Interviewer: The target is chloroplastic translation initiation factor IF-1: MNKQGLFQMEGLVIESLPNAMFRVRLQNGFVILAHISGKIRRNYIRIIVGDRVLCELTPYDLTKGRIVYRQRSTPRP

The starting antibody Fv, its heavy (HC) and light (LC) chains each numbered sequentially, is: VH: EVQLVQSGGDLVQPGGSLRLSCAVSGFTLDDYLMTWVRQAPGRGLEWVSLIIDDLNIGYADSVKGRFTISRDNSKNTLYLQMNSLRVEDTAVYYCARSSKEIPGNQVLDYWGQGTLVTVSS VL: DIQMTQSPSALSASVGDRVTITCQASQDISNFLNWYQQKPGKAPKLLIYDASSLHTGVPSRFSGGGSGTDFTFTISSLQPEDIATYYCHQAFGVASTFGQGTKVELK

This is the structural model for those sequences.
């Protein structure tokens, strides 16, 4: 549980959707629809398929969340 | 009032097929995580399958490829299609609803009455 | 998959006794653990969710505790109507699992 009583969970971005929305597969296997946070937007952080992200979840919507952090991309050849 | 009313249990031969139904009332099926749990005679509870939406469907390894969970939101009814049935699939099958919690947090607050499936030669 | 080890598998106790049942998860599941009661011929009933939260309408003699991998379930003073089988349930992720169950009988 985070500092505001909301759960945070890591996930993998599996699909990019219109309006800065993304499908994210969480570490527990569930897929949610996530939008980017103001922090992500303000810092011009681009989210793409394959990124690992931290999502903030709400207890009132089982399939929705918010991307609050992008983990550094794994280096690729 | 929340209710889950089950039907479709029967005696079938190995290799046969059967479809279980779970008609719900008092809530909208599409808004919840729905689960099938089974219990073989004299045994404990075993998770079988769950569904939230098209991207969030899961199956136990023992039934993967043979069972299909689905829902018809217009009828507020959950289904479990069981194909290639085996003797070890003999059990009472329960449908259950998960309360609205964090994604992946399955808290089964309402259960159907159970329906018996017997797979026997 | 996460394995749940529940113990004991059966116990006998007298009315008024304190009953304790434990569950151990094969990995950290935070507090995503529930407890259910099942009487013969009936569907299970939710008693405790998120390790320690009492479900609506459940008597206060029932309680739960623990986090991570080790969890306990307690009936502070056993009543005749508490004779049932109890199951823990790890609720983290798609493939949830139940403990083997604990049958509670009167001595």
């Amino acid at each position: 549980m985070n500092k505001q009583g909301l759960f945070q969970m890591e996930g993998l971005v599996i699909e990019s959707l219109p309006n800065a929305m993304f499908r994210v597969r969480l570490q527990n296997g569930f897929v949610i629809l996530a939008h980017i946070s103001g922090k992500i937007r303000r810092n011009y952080i681009r989210i793409i398929v394959g990124d690992r992200v931290l999502c903030e979840l709400t207890p009132y919507d089982l399939t929705k969340g918010r991307i609050v952090y992008r983990q550094r991309s794994t280096p690729r050849p | 009032e929340v209710q889950l009313v089950q039907s479709g249990g029967d005696l079938v031969q190995p290799g046969g097929s059967l479809r279980l139904s779970c008609a719900v009332s008092g809530f909208t099926l599409d808004d919840y995580l729905m689960t099938w749990v089974r219990q073989a005679p004299g045994r404990g509870l075993e998770w079988v399958s769950l569904i939230i939406d098209d991207l969030n469907i899961g199956y136990a390894d023992s039934v993967k490829g043979r069972f299909t969970i689905s829902r018809d939101n217009s009828k507020n009814t959950l289904y479990l299609q069981m194909n290639s049935l085996r003797v070890e699939d003999t059990a009472v099958y329960y449908c259950a609803r998960s309360s609205k919690e964090i994604p992946g947090n399955q808290v089964l607050d309402y259960w159907g009455q159970g329906t018996l499936v017997t797979v026997s030669s | 998959d996460i394995q749940m080890t529940q113990s004991p598998s059966a116990l006998s106790a007298s009315v008024g006794d304190r009953v304790t049942i434990t569950c151990q998860a094969s990995q950290d599941i935070s507090n995503f653990l529930n407890w259910y009661q099942q009487k013969p011929g009936k569907a299970p009933k939710l008693l405790i969710y998120d390790a320690s939260s009492l479900h609506t309408g459940v008597p206060s003699r029932f309680s739960g505790g623990g986090s991570g991998t080790d969890f306990t379930f307690t009936i502070s003073s056993l009543q005749p109507e508490d004779i049932a089988t109890y199951y823990c349930h790890q609720a983290f992720g798609v493939a949830s699992t139940f403990g083997q169950g604990t049958k509670v009988e009167l001595k």

Designer: All structures and outcomes here are computed predictions, not experimental measurements.

Interviewer: What happens in the first round, with HC L50T+I102V+G104S and LC F92Y?

Designer: It ranks worse than the start, which remains our template, the best design so far. HC L50 originally rests on target F30 and LC F92 on target N28, while HC I102 and G104 only graze the target. The variant has no reliable pose, and no single mutation can be blamed.

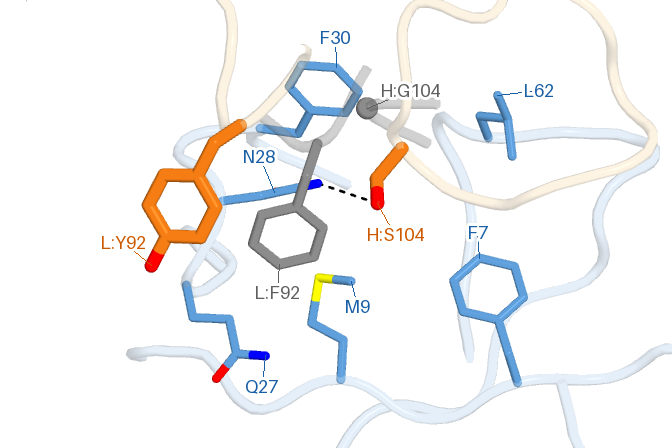
LC F92Y and HC G104S near target N28, F30 and L62, with old side chains gray, new ones orange and target residues blue. Dashes in these pictures mark polar contacts in a single prediction; the discussion ignores those that don't recur across predictions.

Interviewer: And LC V94N alone?

Designer: It is a poorer predicted binder. The valine lies against target G29 and F30, its backbone hydrogen-bonded to that of target N28. Asparagine could make the same bond, yet the pose becomes uncertain, suggesting that a nonpolar side chain matters here.

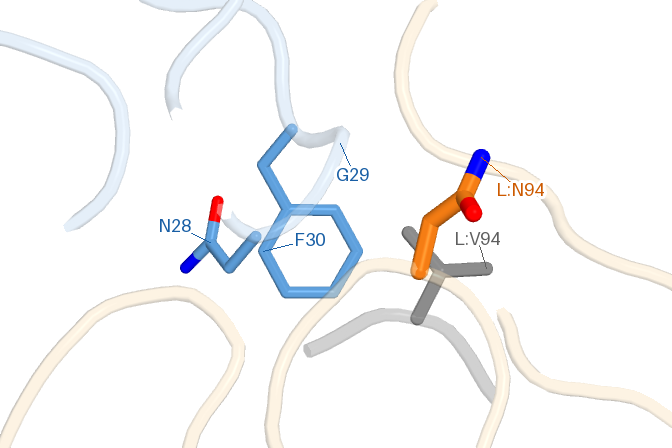
LC V94N beside target N28, G29 and F30.

Interviewer: What about HC L33R+I52V+N56K with LC F92W?

Designer: The modelled interface deteriorates. All three original HC residues touch target F30, and HC N56 also hydrogen-bonds to the backbone of target V31. Placing charges around a hydrophobic ring may be costly, but without a dependable pose or separate mutations, that is an inference.

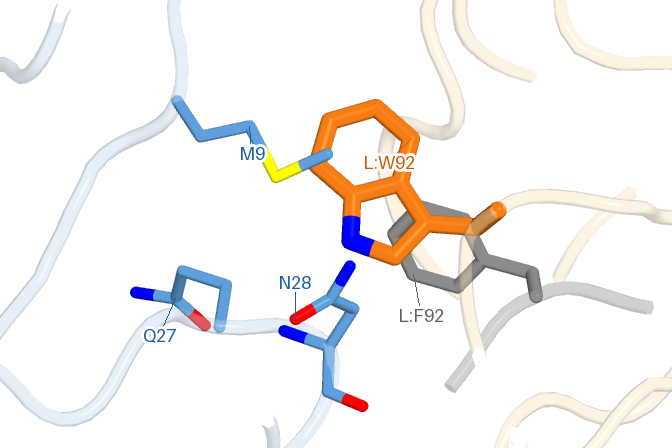
LC F92W with target M9, Q27 and N28.

Interviewer: How does HC Y32I+K100R with LC F32Y fare?

Designer: It ranks better and becomes the template. The mutated residues actually touch less: HC I32 has no steady contact, HC R100 only brushes target Y60, and LC Y32 loosens against target F7. But the pose shifts, bringing HC I52 onto target L62 and HC P103 onto target Y60. That added packing may explain the gain.

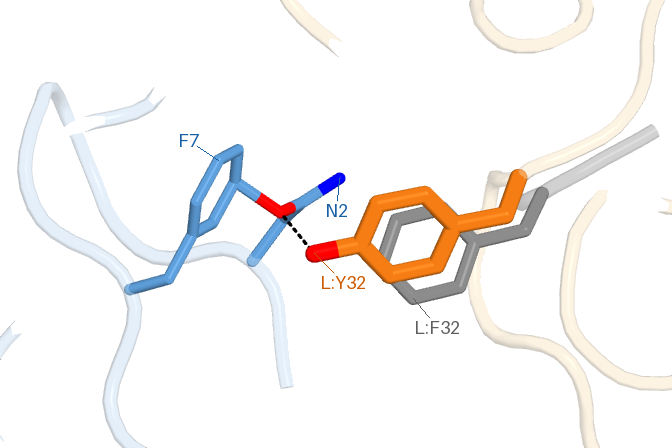
LC F32Y near target N2 and F7.

Interviewer: What does LC F92L do?

Designer: It gives a far poorer predicted binder. In this template, the phenylalanine sits against target M9 and N28, with a backbone hydrogen bond to the latter. Leucine yields no trustworthy pose, so this arrangement may depend on the larger ring.

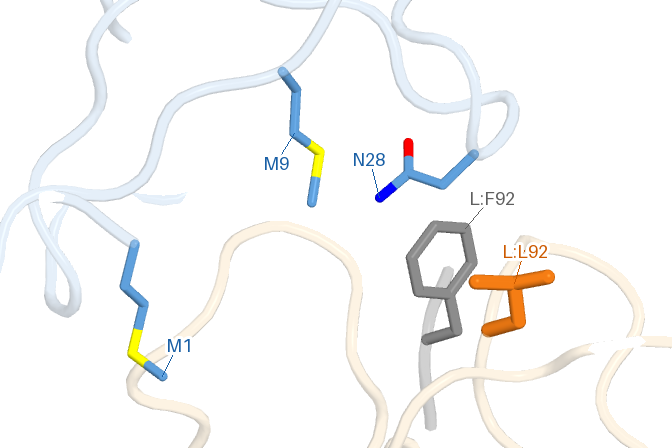
LC F92L with target M1, M9 and N28.

Interviewer: And HC D53N?

Designer: That ranks far worse, and the binder's placement becomes uncertain. The mutation removes a negative charge, but the aspartate only skims target T63, so the contacts don't explain the drop.

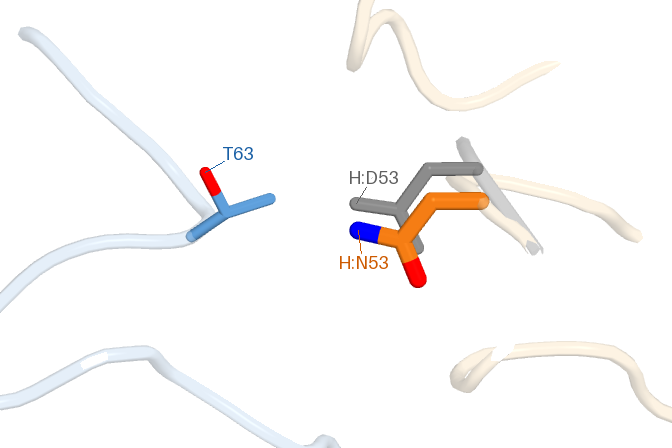
HC D53N beside target T63.

Interviewer: What comes of HC I52Y+L55W+R100Y with LC S30L?

Designer: The modelled interface deteriorates. HC W55 adds target I14 to its neighbours, but HC Y52 loses target F30 and L62, keeping only T63. Neither HC Y100 nor LC L30 makes steady contact. As the pose shifts, HC L50 leaves target F30, and HC P103 leaves target P59 and Y60. The bulkier rings may gain reach at the expense of central packing.

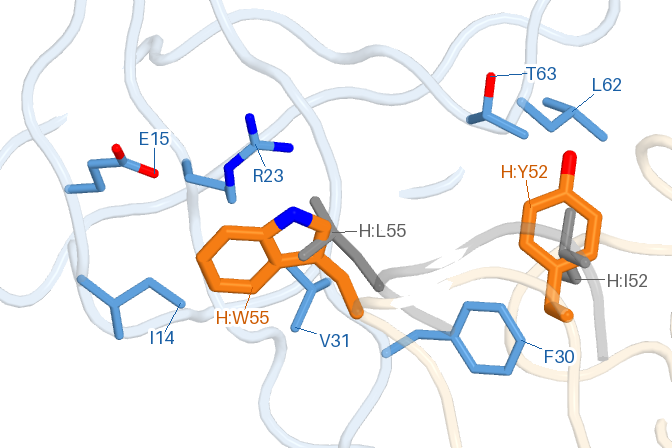
HC I52Y+L55W among target I14, R23, F30, V31 and T63.

Interviewer: How about HC N56Y+N105M with LC S30V+F92Y?

Designer: It is a much poorer predicted binder, with no reliable pose. In the template, HC N105 touches target F30 and L62, LC F92 touches target M9 and N28, and LC S30 has no steady partner. Tyrosine may be unable to reproduce the hydrogen bond from HC N56 to target V31, though that mutation isn't isolated.

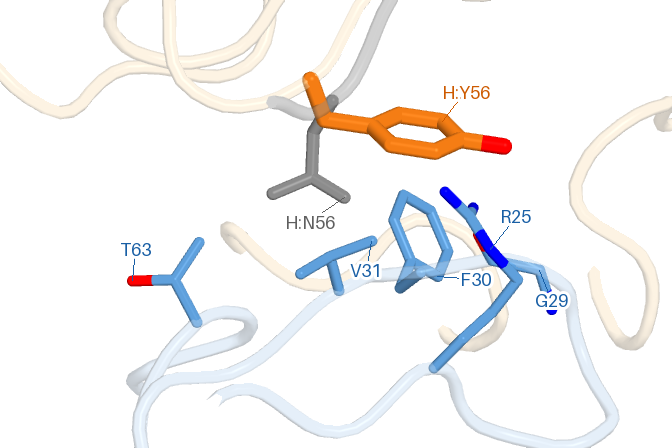
HC N56Y, laid onto the earlier design's pose, near target F30 and V31.

Interviewer: And HC L55V by itself?

Designer: It ranks worse. Leucine lies against target R23 and V31, whereas valine leaves the pose unresolved. The shorter side chain may not reach that surface.

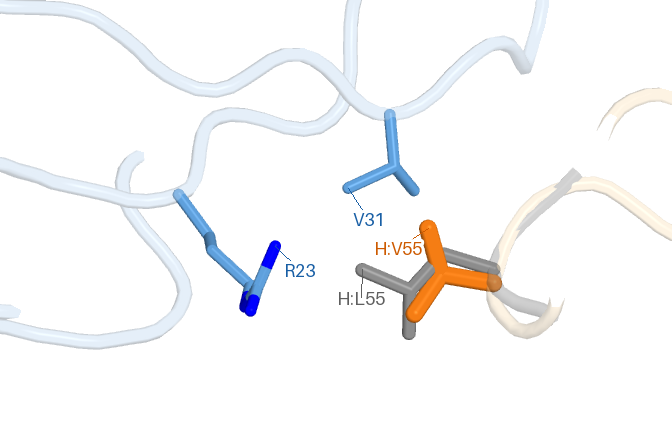
HC L55V beside target R23 and V31.

Interviewer: What happens with HC D53N+D54E+N105Y and LC F92L?

Designer: The modelled interface improves, and this becomes the template. HC Y105 keeps the asparagine's contacts with target F30 and L62 and adds F7, a hydrophobic setting that plausibly suits a ring. The pose shifts: HC D31 meets target T63, and HC I52 leaves target L62. HC N53 still skims target T63, HC E54 has no steady contact, and LC L92 only grazes target N28.

Both HC D53N and LC F92L rank far worse alone, yet are carried forward here, so their effects appear to depend on the surrounding sequence.

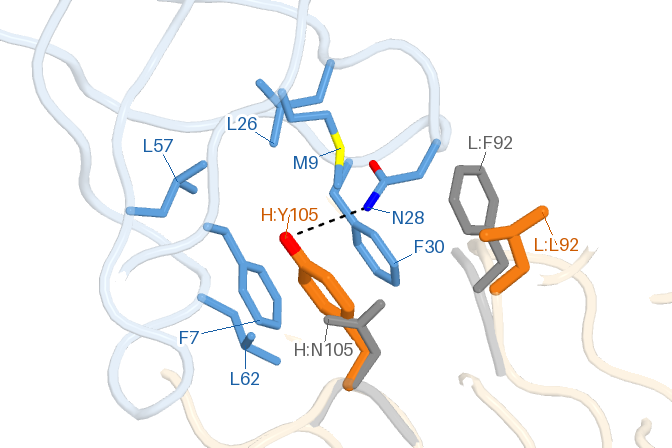
HC N105Y and LC F92L with target F7, N28, F30 and L62.

Interviewer: What about HC I32Y+R100K+G104T+Y105N?

Designer: It ranks far worse and cannot be placed with confidence. Three mutations restore starting residues, one removing the HC Y105 ring from target F7, F30 and L62. Threonine also adds bulk where HC G104 brushes target F7 and L62. Lost packing or crowding could each contribute.

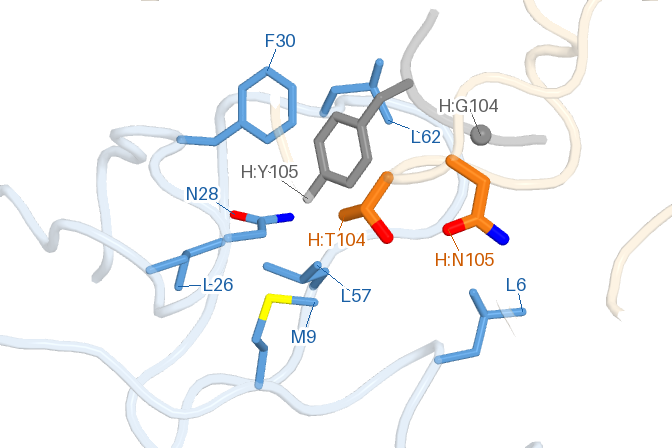
HC G104T+Y105N near target L26, F30, L57 and L62.

Interviewer: And HC Y105E alone?

Designer: The modelled interface deteriorates sharply, leaving no dependable pose. This round isolates the position: target F7, F30 and L62 probably favor an aromatic ring over a carboxylate, which is costly to bury.

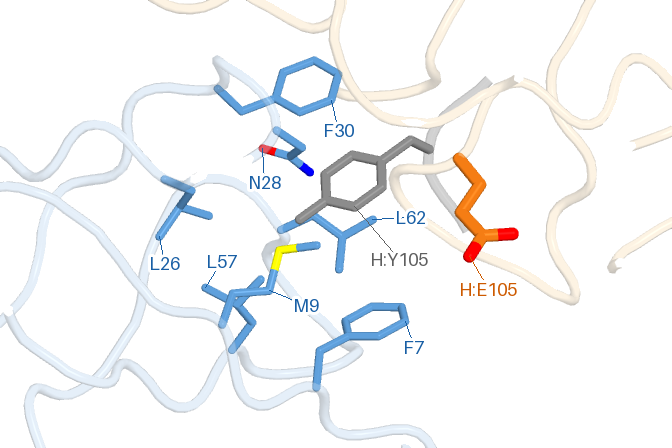
HC Y105E among target F7, F30 and L62.

Interviewer: How does HC D31K+L33K+L50V do?

Designer: It is a far poorer predicted binder, with an uncertain pose. HC D31 rests on target T63 in the template, and both leucines on target F30. Charging one leucine position and shortening the other may disrupt that nonpolar cluster, although HC D31K could also be responsible.

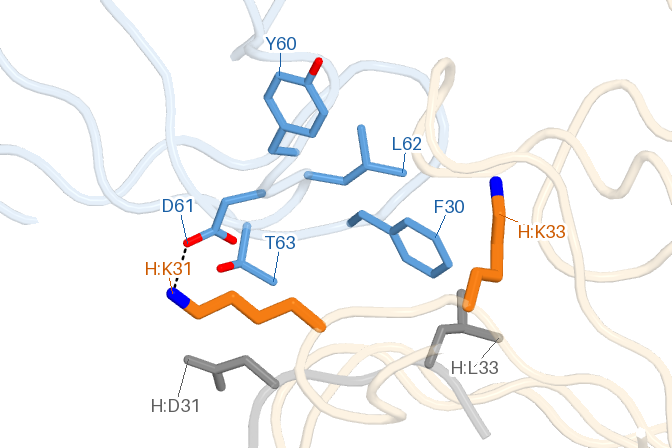
HC D31K+L33K near target F30, D61 and T63.

Interviewer: What does HC P103F do?

Designer: It ranks far worse. Phenylalanine keeps proline's contact with target P59 and adds F7, but HC D31 loses target T63. Proline's rigidity may shape the loop in a way that extra contact cannot replace.

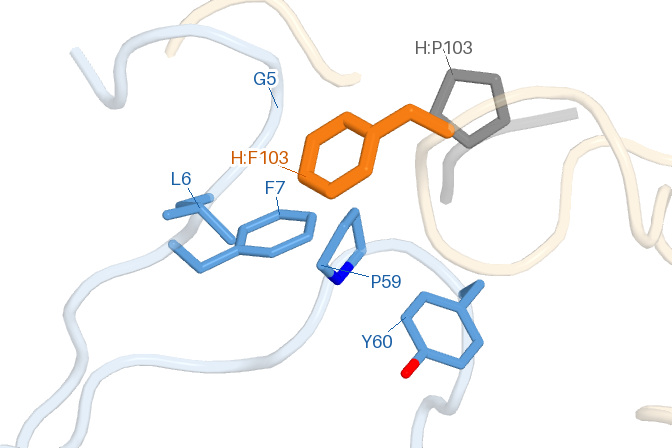
HC P103F with target F7, P59 and Y60.

Interviewer: And HC D31T+L50E with LC G93Q+V94N?

Designer: The modelled interface deteriorates badly, and no reliable pose emerges. HC L50 and LC V94 both lie against target F30, which LC G93 grazes, while HC D31 touches target T63. Polar replacements around that ring probably hurt, though only LC V94N has also ranked worse alone.

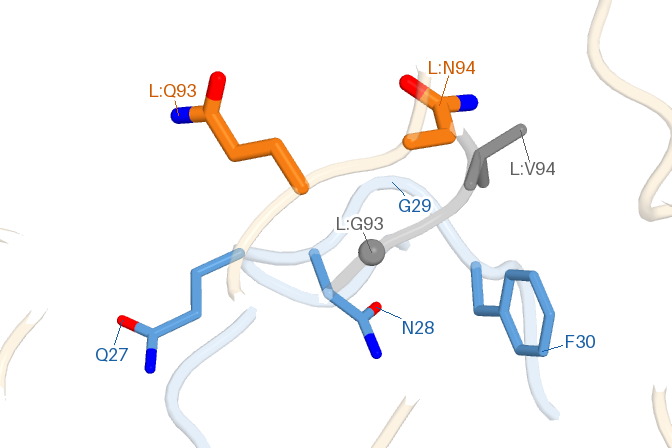
LC G93Q+V94N beside target N28, G29 and F30.

Interviewer: What about LC V94I?

Designer: It is a better predicted binder and becomes the template. Like valine, isoleucine touches target G29 and F30 and keeps the backbone hydrogen bond with target N28. The partners are unchanged, so perhaps the extra carbon fills the space more snugly.

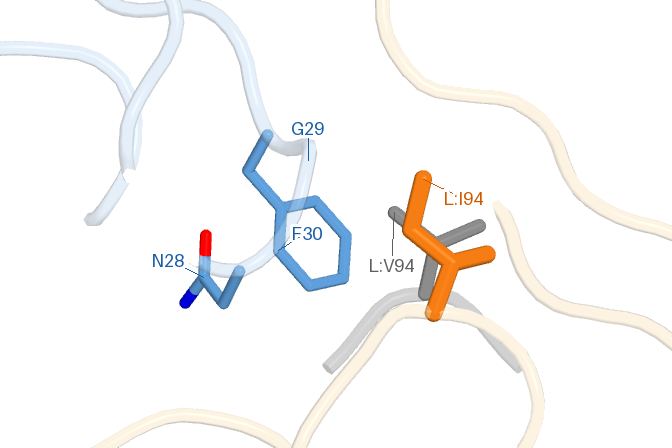
LC V94I with target N28, G29 and F30.

Interviewer: How does HC D31R fare?

Designer: It ranks far worse. The aspartate rests on target T63, close to the likewise negative target D61. Reversing the charge might seem helpful, but arginine gives no trustworthy pose. Its length may be the problem; the contacts don't settle it.

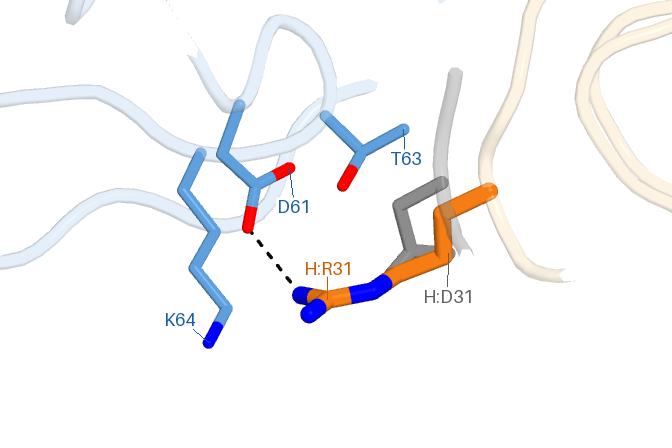
HC D31R near target D61, T63 and K64.

Interviewer: And HC L108F?

Designer: The modelled interface improves, and the mutation is kept. Neither leucine nor phenylalanine steadily touches the target, so direct contacts offer no explanation. Support for the HC loop carrying Y105 is one possibility.

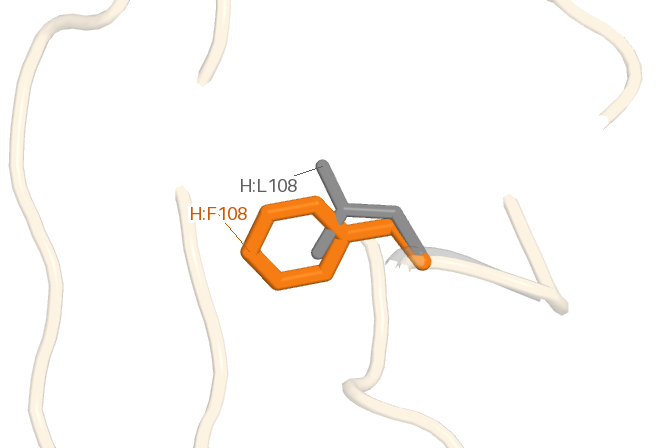
HC L108F, with no target residue close enough to draw.

Interviewer: Which design is best overall?

Designer: That latest template, carrying HC Y32I+D53N+D54E+K100R+N105Y+L108F and LC F32Y+F92L+V94I. It ranks far better than the start, and its interface is predicted with confidence.

Its sequence is: VH: EVQLVQSGGDLVQPGGSLRLSCAVSGFTLDDILMTWVRQAPGRGLEWVSLIINELNIGYADSVKGRFTISRDNSKNTLYLQMNSLRVEDTAVYYCARSSREIPGYQVFDYWGQGTLVTVSS VL: DIQMTQSPSALSASVGDRVTITCQASQDISNYLNWYQQKPGKAPKLLIYDASSLHTGVPSRFSGGGSGTDFTFTISSLQPEDIATYYCHQALGIASTFGQGTKVELK

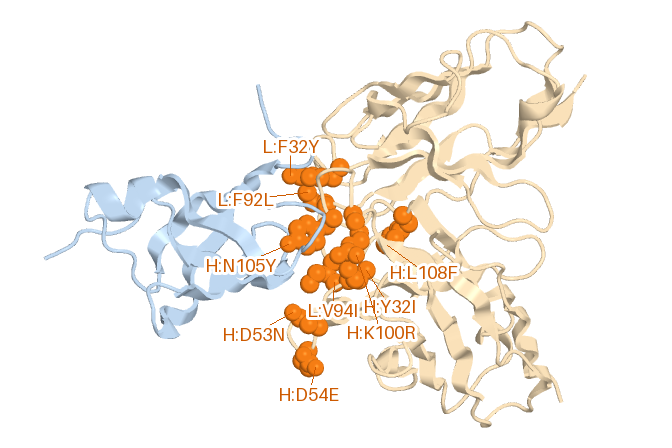
The whole final complex, with the target pale blue, the binder pale orange and side chains that differ from the start as orange spheres.

Interviewer: So what does this target want from a binder?

Designer: The predictions favor nonpolar packing around target F30, from HC L33, L50 and I52 and LC I94, where isoleucine outranks valine. They favor an aromatic at HC 105: in the final model, tyrosine contacts target F7, L26, F30, L57 and L62, and hydrogen-bonds to the backbone of that last residue.

Around this core, the favored design has hydrogen bonds from HC N56, HC R100 and the LC I94 backbone to the target backbone at V31, Y60 and N28, respectively, and from LC Y32 to target Q27. It keeps leucine at HC 55 against target R23 and V31, proline at HC 103, and the short aspartate at HC 31.

The predictions disfavor glutamate at HC 105, asparagine at LC 94, arginine at HC 31, valine at HC 55 and phenylalanine at HC 103. More broadly, they favor keeping new charges away from target F30 and preserving the packing around it over reaching for extra contacts at the rim.